Engineer: The target is a DUF3168 domain-containing protein from Clostridium, possibly just one domain of it, and the binder is an 83-residue minibinder.

Target sequence: MKELIENTLKSVGIEVNFLERVGNEYPQLVYTFNEYPNSSGDNREETALYDIYLNLYIESDIDSTVNKIKSELEKAHFKKVIINSPIKFEGVNYYQITMNYKKIM

Starting binder: GKLVPAREMNVRIQLKGEDFIAFPVISVNGKADKAQMAVQKDGKQVTTTIPIKEAERIVKKYEKDPDAKVFVFASKFEVPENQ

A model of the two together, with the target as the first chain:
């Protein structure tokens, strides 16, 4: 799953990190996921449901960057659950946008 | 100035629809005593500062709520040392 997410988002041209953002460079994307059973059982094909959370740290160009992320995830057959409104906390110069996608594989 | 390590633990509480609660716990050089809290309800977002103990109480409340999802993003960065 990690390699798939990072390869899918490669063309967005931003730094993508698992679990933890490192440094003060923007934009950056951090992601995490949980894996749940989704297989039908039997001896055929076993699948898992991945519940994927992404957090974008960005100073400007929010809409264009979010749209690129959406487009690449859609091309790779990730299903959008929600993209939250941007949040800006006091004391920092960046916004955070949290996104939730699902994928069965 | 001198730079010191900082960490941000971004707790997110996803509620019904587009509603959410979000607060970072920011520690600078290993010390944290406050959290900011953003609440989005019915398309309106309000941000306040609350004590860390109150933030922890809110997180534990929603961890018990079957209709809520609680999750965390981490960050490591550097900030100027307070002079």
């Amino acid at each position: 799953m990690k390699e798939l997410i990072e390869n899918t988002l490669k063309s967005v041209g931003i730094e993508v990190n698992f679990l933890e953002r490192v440094g003060n460079e923007y934009p950056q994307l951090v992601y995490t996921f949980n894996e749940y059973p989704n297989s039908s059982g039997d001896n055929r094909e076993e699948t898992a449901l991945y519940d994927i959370y992404l957090n974008l740290y960005i100073e400007s160009d929010i809409d264009s960057t979010v749209n690129k992320i959406k487009s690449e995830l859609e091309k790779a057959h990730f299903k959008k659950v929600i993209i939250n409104s941007p949040i800006k906390f006091e004391g920092v110069n960046y916004y955070q946008i949290t996104m939730n996608y699902k994928k069965i594989m | 100035g001198k730079l010191v390590p900082a960490r941000e633990m971004n707790v997110r509480i996803q509620l019904k629809g587009e509603d959410f609660i979000a607060f970072p716990v920011i520690s600078v050089n290993g010390k944290a005593d406050k959290a900011q809290m953003a609440v989005q309800k019915d398309g309106k977002q309000v941000t306040t500062t609350i004590p860390i103990k109150e933030a922890e109480r809110i997180v534990k409340k929603y961890e018990k709520d079957p209709d809520a999802k609680v999750f965390v993003f981490a960050s490591k960065f550097e900030v100027p040392e307070n002079q």

How does the starting design sit?

Analyst: The structures and outcomes here are all computed predictions, untested by experiment. The binder's fifth strand runs along target residues L19 to G23, held by backbone hydrogen bonds from A74 and K76. Binder F71 and F73 rest on the target's sheet around Y53 and T98. The binder's first strand supplies polar contacts, while its P24, Q36, A38 and T47 gather around F89 in a target loop.

Engineer: Binder Q45, in the fourth strand, hydrogen-bonds to the backbone of target P86. What does Q45F do?

Analyst: It is predicted to weaken binding greatly, and the binder cannot be placed reliably. Phenylalanine cannot replace the amide's hydrogen bond and may crowd the target loop, though that is inference.

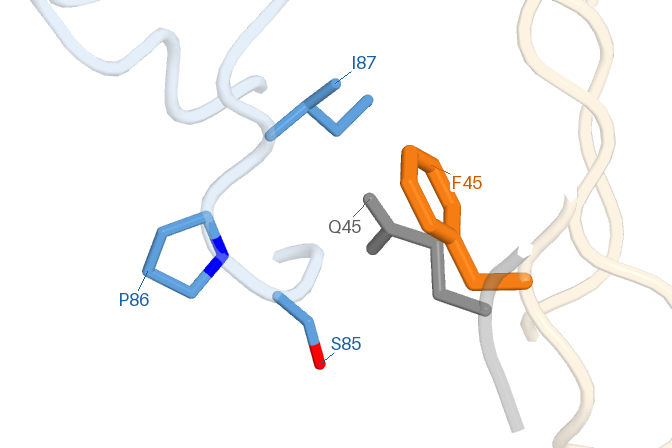
Q45F is shown near target S85, P86 and I87, with the old side chain gray, the new one orange and target residues blue. In every panel, a dashed line is a polar contact in that particular model; the text goes by what most predictions agree on, which may be fewer bonds.

Engineer: In the binder's first strand, R12 hydrogen-bonds to target Q96 and T98. How does R12Y compare?

Analyst: It is predicted to be neutral, so the start remains the running best. Tyrosine keeps a hydrogen bond to target Q96 and lies against N55, I87 and T98, apparently an even trade of polar contact for packing.

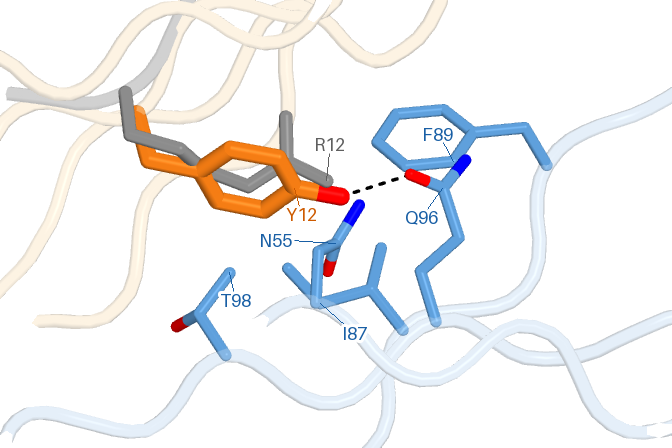
R12Y is shown with target N55, I87, F89, Q96 and T98.

Engineer: What about R12N+F71N, which replaces that arginine along with the fifth-strand ring resting on target Y53 and T98?

Analyst: The variant is about level by the score and is not kept. Binder N12 still touches target T98, and N71 touches target Y53, although binder T47 loses target F89. Neither large side chain seems essential here.

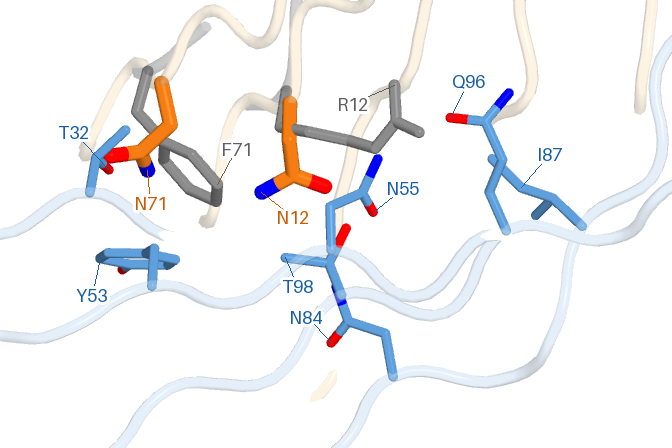
R12N+F71N is shown among target residues including Y53, Q96 and T98.

Engineer: Binder Q40, in the third strand, hydrogen-bonds to target S85. What happens with Q40N?

Analyst: Predicted binding hardly changes, and glutamine stays. The shorter amide only grazes target S85, which suggests that this hydrogen bond contributes little.

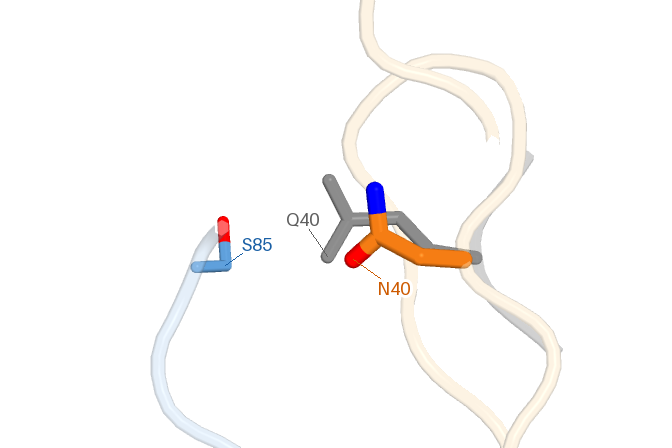
Q40N is shown beside target S85.

Engineer: N10L+E18A changes a first-strand residue that hydrogen-bonds to target Q96 and a loop residue lying against target I82. How does it fare?

Analyst: It is inferior by the score and is dropped. No dependable bound arrangement emerges. Leucine cannot make the hydrogen bond and alanine offers less packing surface, but either edit could be responsible.

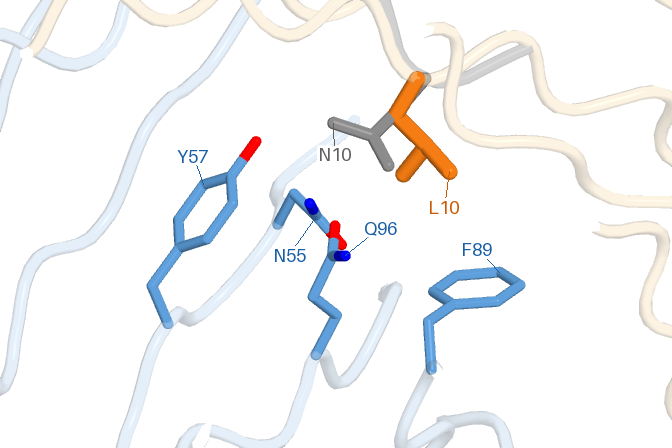
N10L is shown with target N55, Y57, F89 and Q96.

Engineer: Binder R7, in the first strand, forms a salt bridge with target E20. What is the effect of R7N?

Analyst: The edit is predicted to be neutral and is not adopted. Asparagine makes no lasting contact with the target, so the salt bridge looks dispensable, perhaps because water competes for those charges.

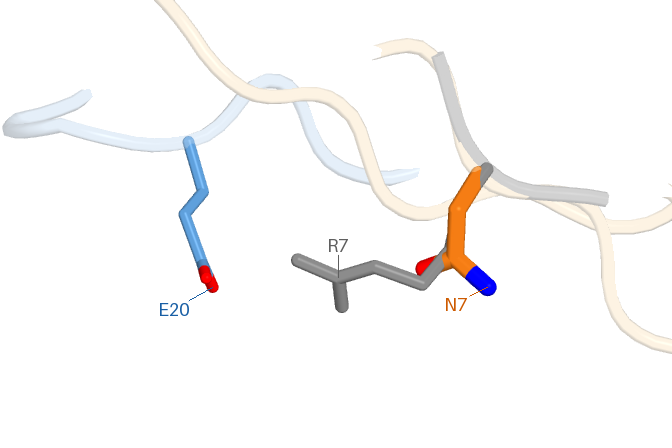
R7N is shown beside target E20.

Engineer: And E8W+E78N? Binder E8, in the first strand, hydrogen-bonds to target Y94, while binder E78, in the fifth, just brushes target N24.

Analyst: Together they are predicted to be deleterious, so the start still stands. The binder's placement becomes uncertain. Tryptophan may be too bulky for that polar site, but its effect cannot be separated from that of E78N.

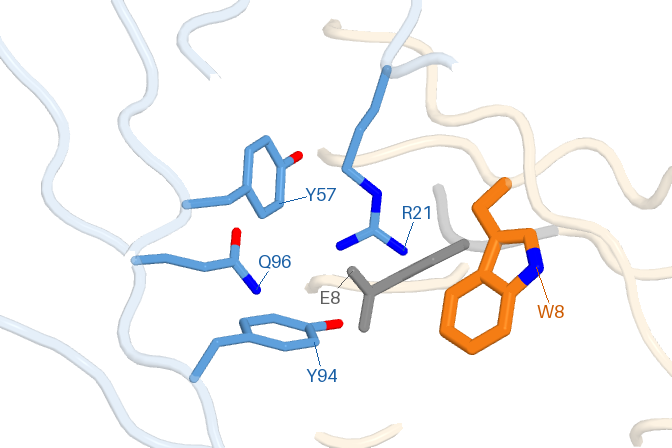
E8W is shown with target R21, Y57, Y94 and Q96.

Engineer: R12F+A74L replaces the arginine bonded to target Q96 and T98, plus a fifth-strand alanine that touches target E20 and pairs with the backbone of L19 and R21. What follows?

Analyst: The pair is predicted to strengthen binding and becomes the running best. Binder F12 lies against target Y53, N84 and T98, while binder L74 keeps the backbone pairing and adds packing against target L19. Binder Q14 also gains contact with target Y53. Extra nonpolar burial probably outweighs the losses, which include the hydrogen bond from binder E8 to target Y94, but neither edit can take the credit alone.

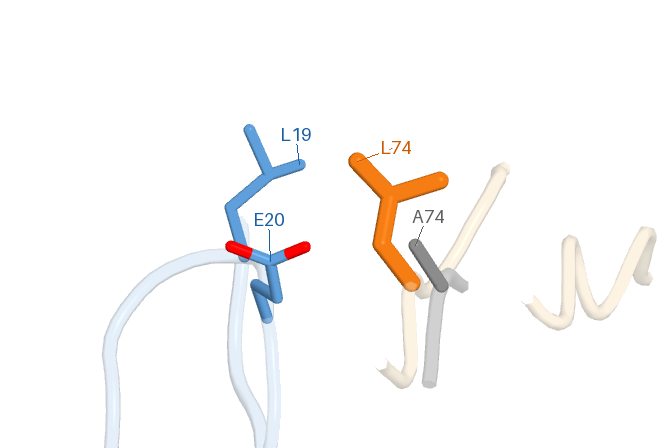
A74L is shown with target L19 and E20.

Engineer: On that background, what does Q14I+K76W do? First-strand Q14 touches target Y53 and hydrogen-bonds to N84. Fifth-strand K76 leans on target E20 and pairs with the backbone of R21 and G23.

Analyst: This variant is far inferior by the score and is discarded. There is no trustworthy complex to inspect. Isoleucine removes a hydrogen-bonding group and tryptophan might disturb the strand pairing, so either or both may be at fault.

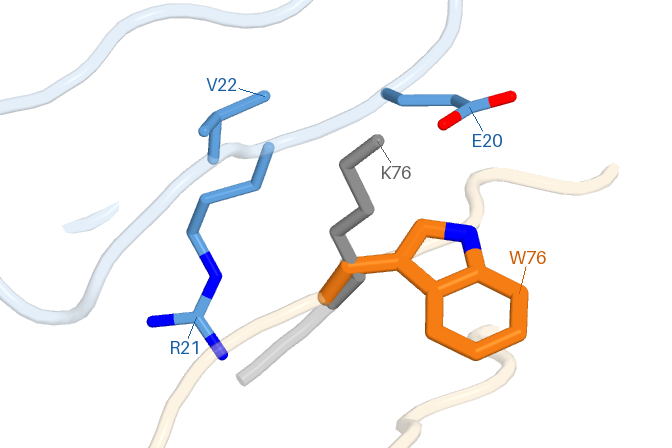
K76W is shown with target E20, R21 and V22.

Engineer: What if that same binder lysine changes alone, as K76T?

Analyst: The prediction is neutral, and lysine stays. Threonine preserves the backbone bonds to target R21 and G23 and hydrogen-bonds to E20. The backbone pairing seems to matter more than having lysine there.

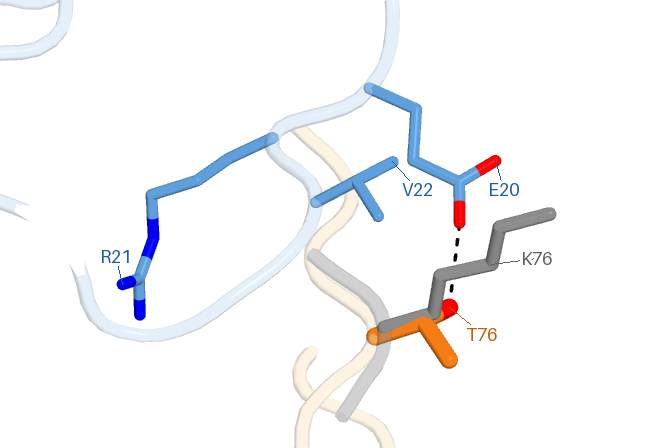
K76T is shown with target E20, R21 and V22.

Engineer: And Q14S alone, at the glutamine that reaches target Y53 and N84?

Analyst: That is predicted to weaken binding, so glutamine is retained. Serine scarcely reaches target Y53 and loses the bond to N84. The position appears to need length as well as polarity, which isoleucine would not supply either.

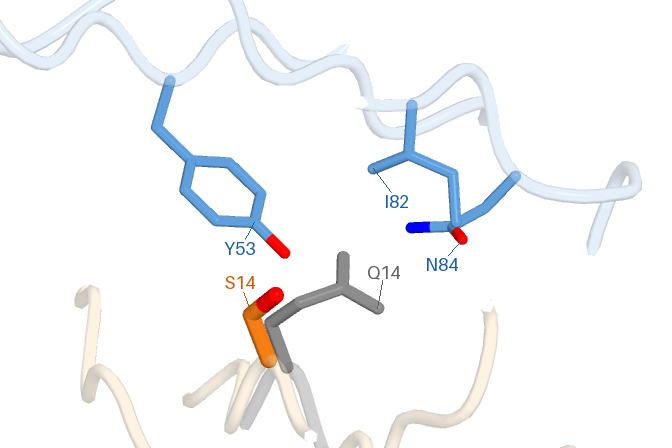
Q14S is shown with target Y53, I82 and N84.

Engineer: Binder F77, in the fifth strand, touches target G23 and N24 in the starting design but has no consistent contact in the running best. How does F77I do?

Analyst: It is superior by the score and is carried forward. Isoleucine only skims target R21, G23 and N24, so its own contacts explain little. Neighbouring binder E78 gains a backbone hydrogen bond to target N24, and a beta-branched residue may help by holding the strand extended.

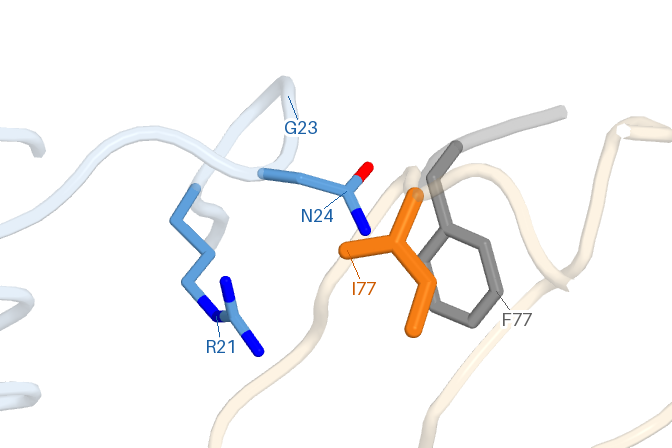
F77I is shown with target R21, G23 and N24.

Engineer: Binder K69, also in the fifth strand, forms a salt bridge with target D51, touches Y53 and hydrogen-bonds to N100, close to the like charge of target K102. What does K69L give?

Analyst: The edit is predicted to be deleterious and is left out. Leucine keeps only the contact with target Y53. Farther along, binder F73 loses target V30 and binder L74 loses target L19. Lysine's polar interactions seem worth more than relief from the nearby positive charge.

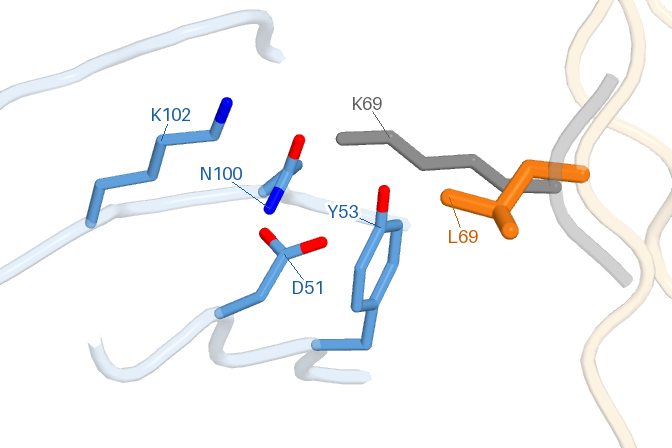
K69L is shown with target D51, Y53, N100 and K102.

Engineer: In the binder's second strand, P24 sits against target F89. What about P24R?

Analyst: It is predicted to strengthen binding greatly, giving a new running best. Arginine still lies against target F89 and adds a hydrogen bond to Y94. Binder E8 regains its own bond to that tyrosine and binder N10 meets target Y57, although binder Q36 and T47 lose packing against target E90 and F89, respectively. The likely advantage is a long side chain that both packs and reaches a polar partner. Removing proline may also make the strand more regular.

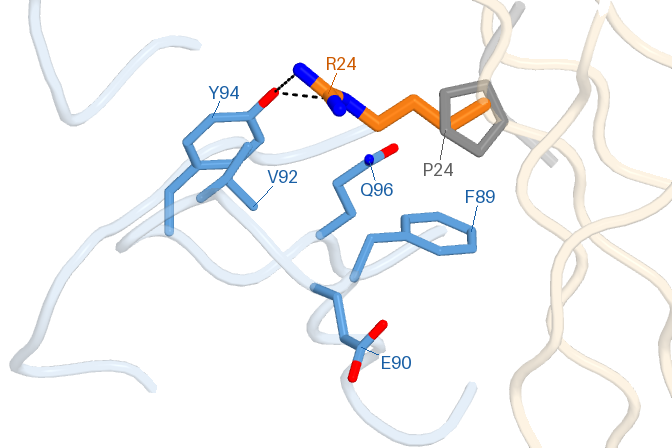
P24R is shown with target F89, E90, V92, Y94 and Q96.

Engineer: Binder T47, in the fourth strand, now only brushes target K88. How does T47I compare?

Analyst: By the score it is about even, so threonine stays. Isoleucine reaches target F89, and binder Q36 again rests against target E90. These gains bring no evident benefit, perhaps because that loop is already well covered.

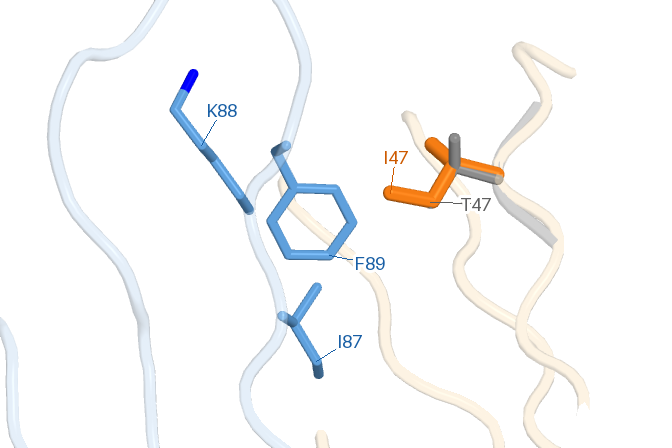
T47I is shown with target I87, K88 and F89.

Engineer: Binder S75, in the fifth strand, both touches and hydrogen-bonds to target R21. What does S75G do?

Analyst: It is predicted to be beneficial and joins the running best. Glycine makes only glancing contact with target E20 and R21. Binder A38 gains target I87, while binder N10 and K76 lose target Y57 and V22, respectively. The contacts do not explain the gain, though a more flexible backbone might let the binder settle differently.

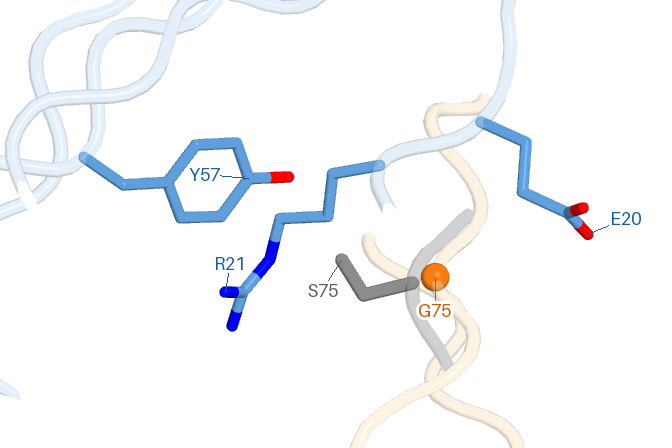
S75G is shown with target E20, R21 and Y57.

Engineer: Which design is best overall?

Analyst: The one carrying R12F+P24R+A74L+S75G+F77I. It is far superior to the start by the score, and its interface is predicted with confidence.

Its sequence is: GKLVPAREMNVFIQLKGEDFIAFRVISVNGKADKAQMAVQKDGKQVTTTIPIKEAERIVKKYEKDPDAKVFVFLGKIEVPENQ

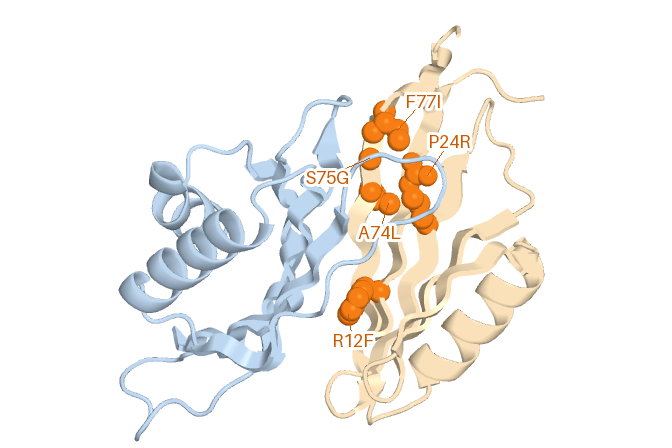
The whole final complex is shown with the target pale blue, the binder pale orange and the side chains that differ from the start as orange spheres.

Engineer: What does this target want from a binder?

Analyst: The predictions favor a strand that pairs with the backbone of target L19, R21 and G23 through binder positions 74 and 76, with glycine at 75, lysine or threonine at 76 and isoleucine at 77. Binder F73 spreads across the target's sheet, though no variant tests it, and nonpolar F12 and L74 are favored as a pair.

Around that packing, the predictions favor long polar side chains on the binder: arginine at 24 for target F89 and Y94, glutamine at 45 for the backbone of target P86, glutamine at 14 for target Y53 and N84, and lysine at 69 for target D51 and N100. Binder positions 7, 40 and 47 tolerate the edits tried, as does 71 alongside R12N.

The predictions argue against phenylalanine at binder position 45, serine at 14 and leucine at 69. They also disfavor N10L+E18A, E8W+E78N and especially Q14I+K76W, although only as pairs. Added nonpolar surface is therefore no general remedy, and it appears most useful where the key hydrogen bonds survive.